Target, a helicase-associated domain-containing protein from Arthrobacter: MVDEATRTRARRADLSWKRHLEDLAAFHAHYGRTPSSIRPVNAGEERLARWWHRQLVAAGRQLLTAEQACLLDNLFSPNAMDDLAAC

Starting binder, a 92-residue minibinder: SRRRKEKIISLLREAIEDVKKLIEKGKNATEEEIEKTIRKIQKIIEERKKWPKRGMSILEPGYLVDIMEAIALGIKLEDALEVLEAILNIMQ

The site has three parts. A binder loop hydrogen-bonds to the target's backbone around D73 and rests against its F76. The binder's third helix lies along the target loop from T34 to R39, and its fourth follows the target helix bearing H53, V57, G60 and R61. All structures and effects on binding here are computed predictions, not measurements. Each variant edits the parent sequence, meaning the best binder so far.

The first edit is M56N, in the binder loop, where methionine makes a backbone hydrogen bond with the target's D73. The change is predicted to be neutral for binding. Asparagine keeps that bond and adds one between the two backbones. Main-chain contacts probably depend little on the side chain, and the parent stays.

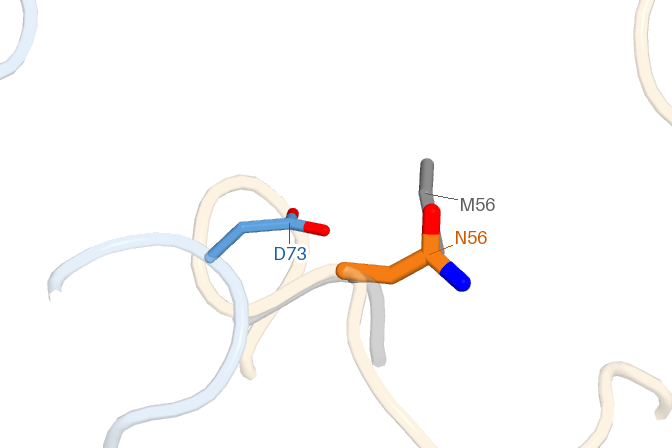
M56N beside target D73, with the old side chain gray, the new one orange and target residues blue. In every panel, a dashed line is a polar contact in that particular model; the discussion ignores those that don't recur across predictions.

The next variant pairs R54H with K76L, both in loops. R54 grazes the target's S77, and K76 hydrogen-bonds to the backbone of target S37. After these edits, the binder is expected to lose affinity relative to the parent. Histidine only brushes target S77 and D83, and leucine target S37 and I38. Leucine's side chain cannot donate a hydrogen bond, a plausible cost, though either edit could be responsible.

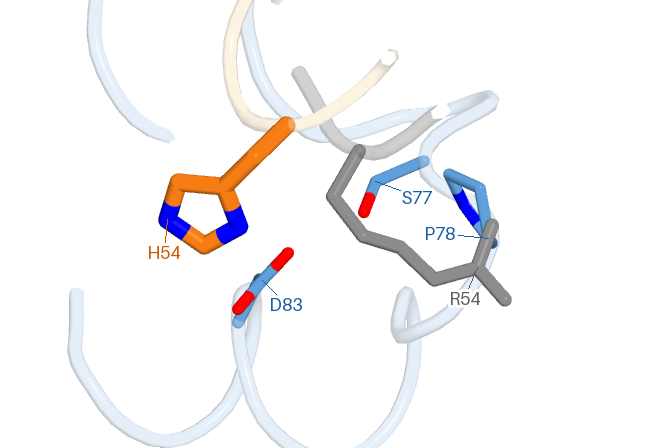
R54H near target S77, P78 and D83.

I58P, D79F and A86R come together. In the binder loop, I58 touches target L56; in the fourth helix, D79 touches target H53, and A86 skims target L56, V57 and G60. The predicted outlook is strongly negative. No reliable bound arrangement emerges, so new contacts cannot be read. Proline may distort the loop, or the two larger residues may crowd the target helix.

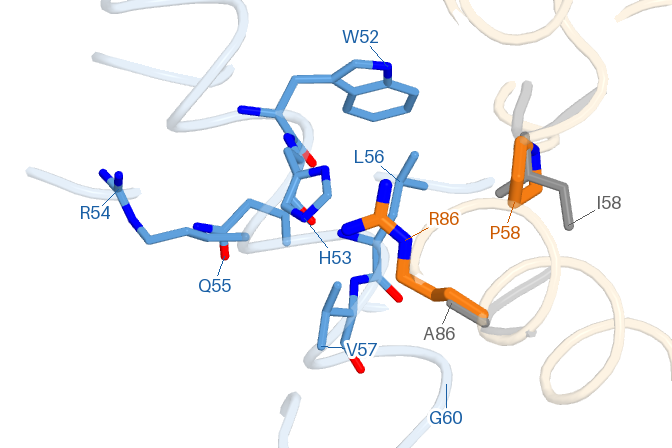
A86R and I58P overlaid on the parent's pose, near target W52, H53, L56, V57 and G60.

R54Q and E82D alter the lightly engaged loop arginine and a fourth-helix glutamate, which hydrogen-bonds to target H53, touches V57 and forms a salt bridge with R61. In a word, the prediction is worse. Glutamine finds no lasting partner, while aspartate only grazes target H53 and V57. Aspartate keeps the charge but is one carbon shorter, so lost reach may matter, although the two edits are not separated.

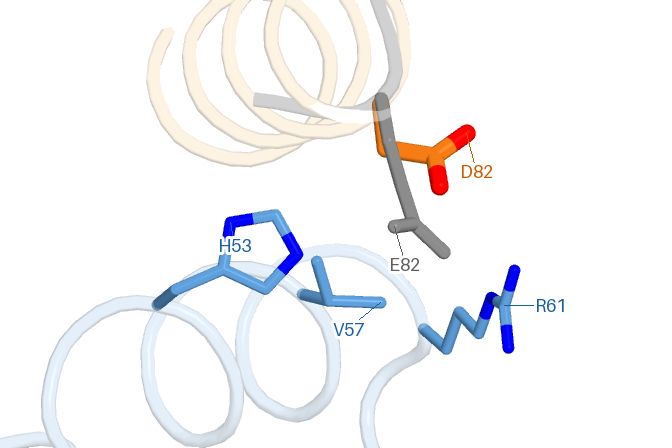
E82D with target H53, V57 and R61.

R54Y alone replaces the arginine that grazes target S77. The modelled variant looks like neither a better nor a worse binder than the parent. Tyrosine settles against that serine, while binder S57 loses a hydrogen bond to the backbone of target L75. Arginine thus seems dispensable here, but tyrosine offers no net advantage and is not kept.

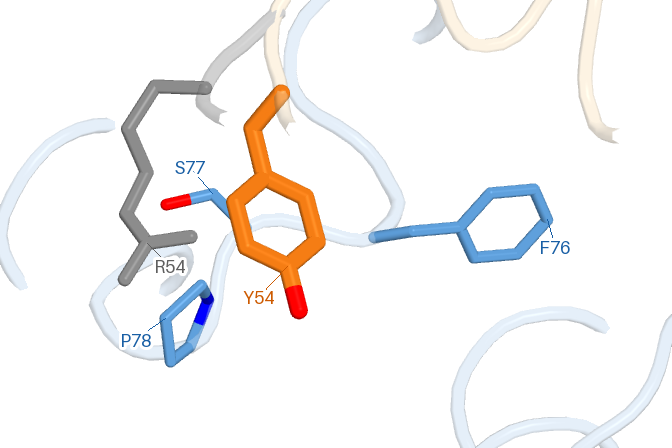
R54Y near target F76, S77 and P78.

G62L adds a side chain in the third helix, where glycine lies just within reach of target T34. The change is computed to leave binding about the same. Leucine meets target R33, but binder E60 and Y63 lose their contacts with target T34. One contact seems to be traded for others, and the parent stands.

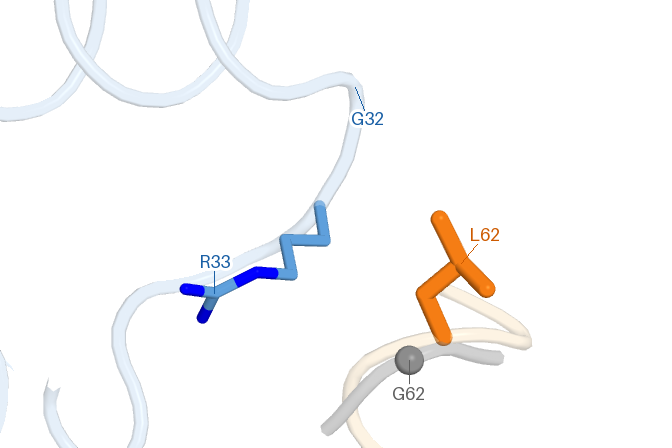
G62L beside target G32 and R33.

E69K accompanies A86V. In the third helix, E69 touches target I38 and forms a salt bridge with R39; A86 sits close to target L56, V57 and G60. After both edits, a large loss in affinity is predicted. The binder has no dependable placement. Lysine could repel the target's arginine, and branched valine could fit poorly where alanine sat, but neither explanation is tested alone.

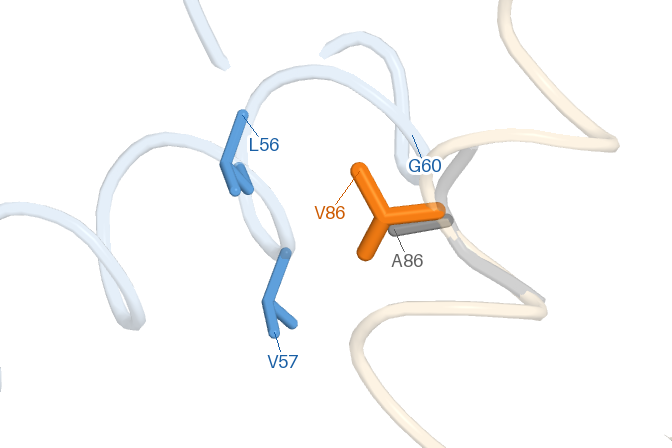
A86V overlaid on the parent's pose, near target L56, V57 and G60.

The next pair is E31K and D66E. E31, in the second helix, has no lasting target contact, whereas D66, in the third, hydrogen-bonds to target S36 and touches I38. The binding outlook is likely positive. Glutamate still touches target S36 and I38 and now hydrogen-bonds to both the backbone and side chain of S37. Its extra reach probably suits this polar loop. K31 remains unengaged, though an indirect contribution cannot be excluded. Both edits enter the parent sequence.

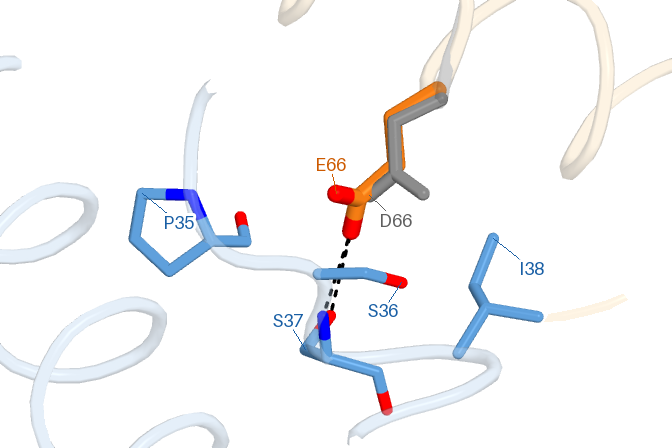
D66E with target P35, S36, S37 and I38.

E66Y and N89I replace that glutamate at target S36 to I38 and a fourth-helix asparagine resting against target G60. The forecast, in brief, is much worse. Isoleucine keeps the G60 contact. Tyrosine still hydrogen-bonds to target S37 but loses the bond to its backbone, and binder K76 now lies near the like-charged target R50. A hydroxyl may be a poor substitute for a carboxylate, though N89I could share the blame.

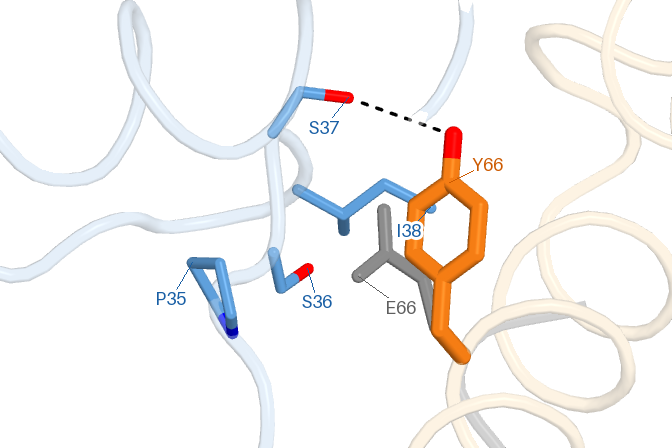
E66Y with target P35, S36, S37 and I38.

G55N, E66L and E69F change a loop glycine lightly touching target D73 and N74, the glutamate bonded to target S37, and the glutamate paired with target R39. This variant is predicted to be a far worse binder than the parent. Its position on the target is unresolved. Two acids become hydrophobic at once, plausibly leaving the target's polar loop without partners.

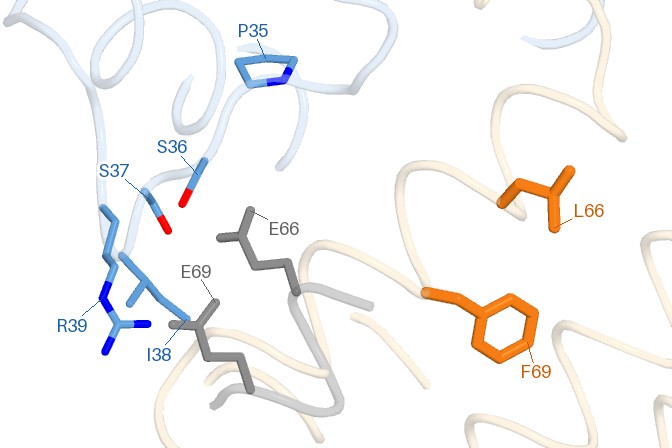
E66L and E69F overlaid on the parent's pose, along target P35 to R39.

Y63L changes a third-helix tyrosine lying against target W52 and L56. The change is predicted to help binding. Leucine keeps both contacts and adds target H53. Binder E66 also gains a hydrogen bond to H53, and binder A70 and K76 meet target I38, although the binder loop gives up some contacts. The smaller hydrophobic side chain may let the helix seat more snugly. Because the edit stands alone, the gain is its own, and it is carried forward.

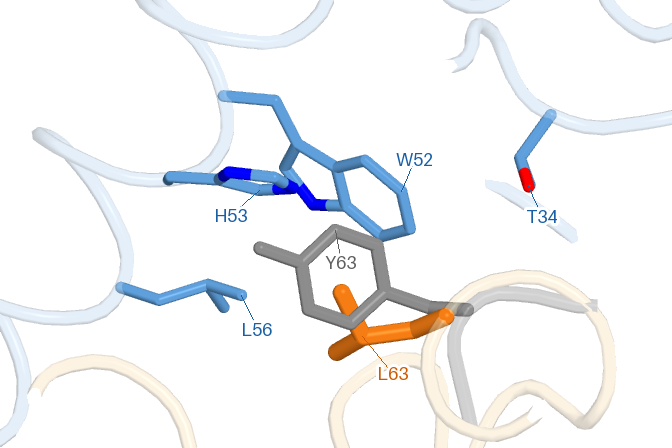
Y63L among target T34, W52, H53 and L56.

E66N is combined with E82F. In this parent, E66 hydrogen-bonds to target S37 and H53, and E82 rests against target V57. After these edits, the binder is expected to suffer a large drop in affinity. Asparagine retains only a contact with target S36, phenylalanine scarcely reaches V57, and binder L63 loses target L56. A shorter, uncharged residue at 66 apparently cannot maintain the hydrogen bonds, although the loss belongs to the pair.

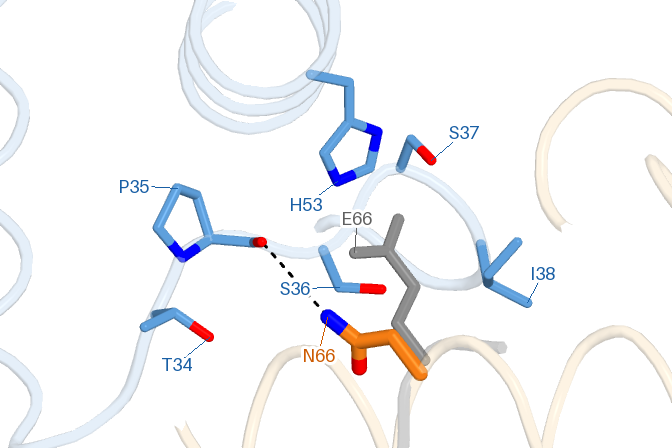
E66N near target T34 to I38 and H53.

G62M and E66R replace the glycine near target T34 and the glutamate bonded to target S37 and H53. The computed outlook is strongly negative. Methionine touches target R33 and T34, but arginine merely brushes S36 and makes none of the glutamate's bonds. Since leucine at 62 was tolerated in an earlier parent, charge reversal at 66 is the likelier cause.

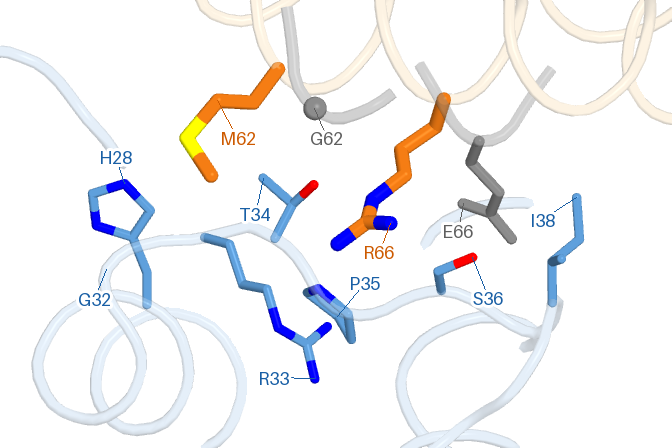
E66R and G62M near target R33, T34, S36 and I38.

A70W, V83L and E85Q span two helices. A70 touches target I38, V83 touches target H53, and E85 has no stable partner. Summed up in a word, the prediction is better. Tryptophan reaches both target I38 and H53, and leucine extends across H53, L56 and V57, while Q85 stays unengaged. Binder N89 gains a hydrogen bond to the backbone of target G60, though E66 loses its bond to H53. The larger hydrophobic residues probably fill spare room, but their shares are unknown. All three edits join the parent sequence.

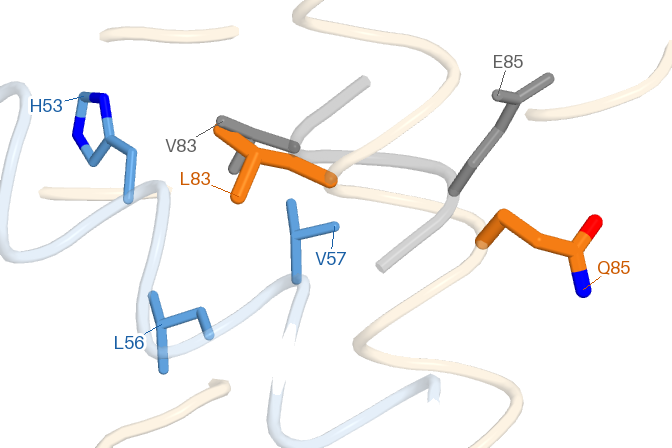
V83L and E85Q, with target H53, L56 and V57.

I58V, E60R and E69Y follow. In the loop, I58 touches target L56 and E60 lies against target T34, W52 and F76; E69 pairs with target R39. In the model, the variant binds about as well as the parent. Valine and arginine preserve the loop's contacts, with arginine adding a hydrogen bond to target H28. Tyrosine exchanges the salt bridge for contact with target I38. That bridge therefore seems replaceable, at least in this combination, but the parent is retained.

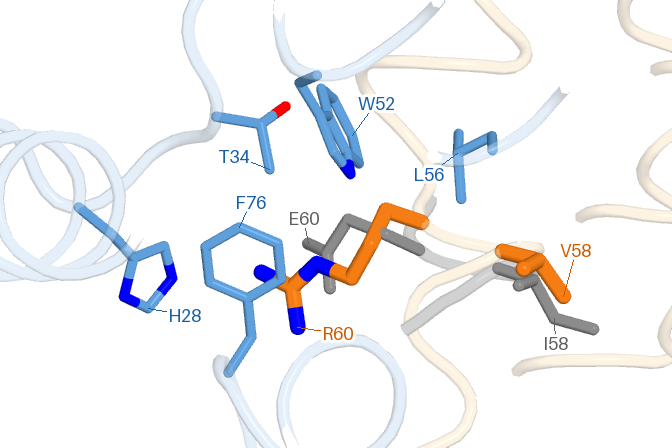
E60R and I58V near target H28, T34, W52, L56 and F76.

P61I replaces a third-helix proline that makes no sustained target contact. The change is predicted to be neutral. Isoleucine makes none either, and the neighboring loop gains some contacts while losing others. This local rearrangement seems to bring no net benefit, so proline stays.

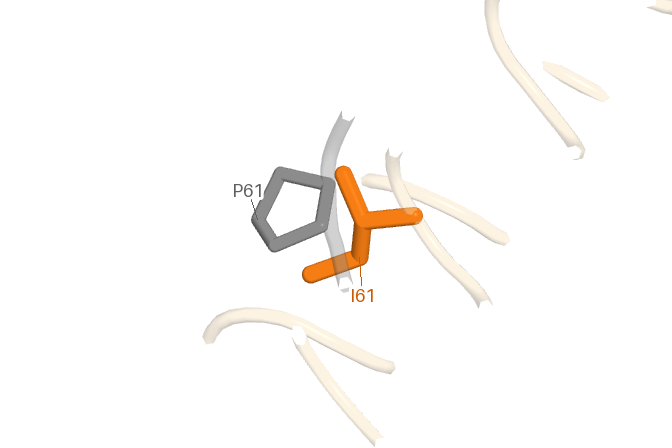
P61I, with no target residue close enough to be drawn.

W70R, L83H and N89Q alter the tryptophan against target I38 and H53, the leucine across target H53, L56 and V57, and the asparagine bonded to the backbone of target G60. After these edits, predicted affinity falls far below the parent's. Arginine keeps I38 and hydrogen-bonds to target S37 but loses H53. Histidine retains only H53, and glutamine touches G60 without the hydrogen bond. The new polar contact apparently cannot repay these combined losses.

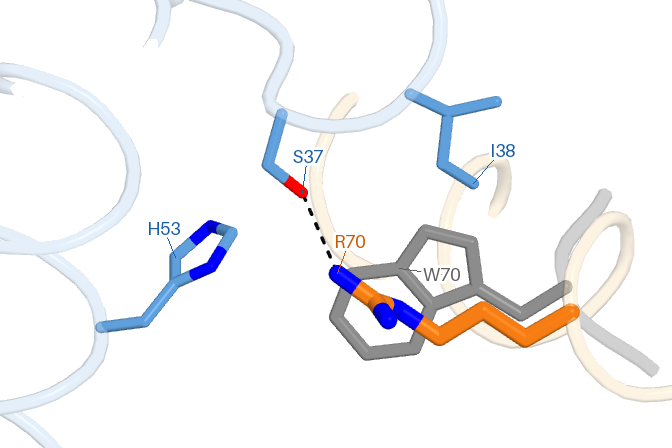
W70R with target S37, I38 and H53.

G55N, now alone, replaces the loop glycine that skims target D73 and N74. The binding outlook is likely neutral. Asparagine just brushes D73, and the parent is unchanged. This tolerance suggests that the earlier loss with G55N came mainly from E66L, E69F or both, although the parent then was different.

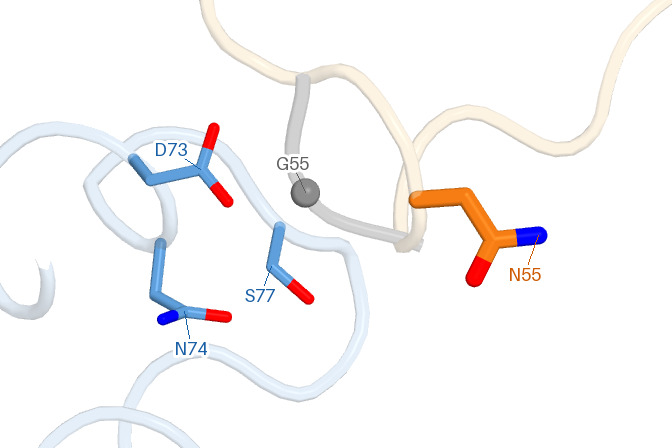
G55N near target D73, N74 and S77.

The best design carries E31K, Y63L, D66E, A70W, V83L and E85Q. It is predicted to bind far better than the starting binder, with a confidently modelled interface.

Final binder: SRRRKEKIISLLREAIEDVKKLIEKGKNATKEEIEKTIRKIQKIIEERKKWPKRGMSILEPGLLVEIMEWIALGIKLEDALELLQAILNIMQ

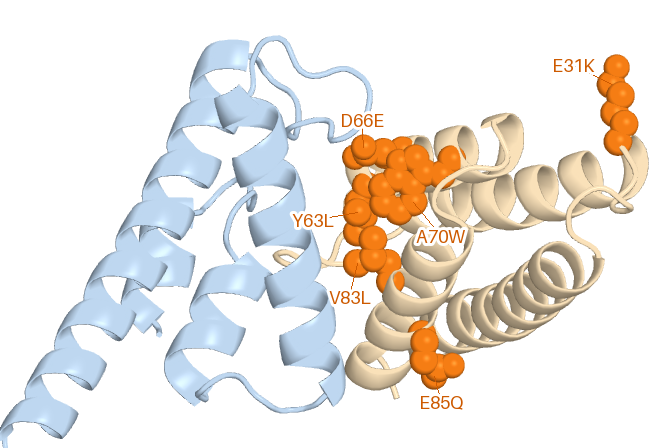
The final complex, with the target pale blue, the binder pale orange and side chains that differ from the start as orange spheres.

For this target, the predictions favor a hydrophobic center: leucine at binder position 63 against target W52, H53 and L56, with tryptophan at 70 and leucine at 83, a pair tested together, covering target I38, H53, L56 and V57. Beside it they favor glutamate at 66, hydrogen-bonded to the target loop at S37 and I38. Every variant replacing that glutamate fares far worse in the model, though each carries other edits.

Around this center, the favored design keeps backbone hydrogen bonds from binder positions 56 and 57 to target D73, glutamate at 82 facing target R61, and asparagine at 89 bonded to target G60. Positions 54, 55, 56, 61 and 62 tolerate the single edits tried. The predictions argue against combinations that remove the acid at 66, shorten or replace the one at 82, put lysine opposite target R39, enlarge alanine 86, or make 70 and 83 polar.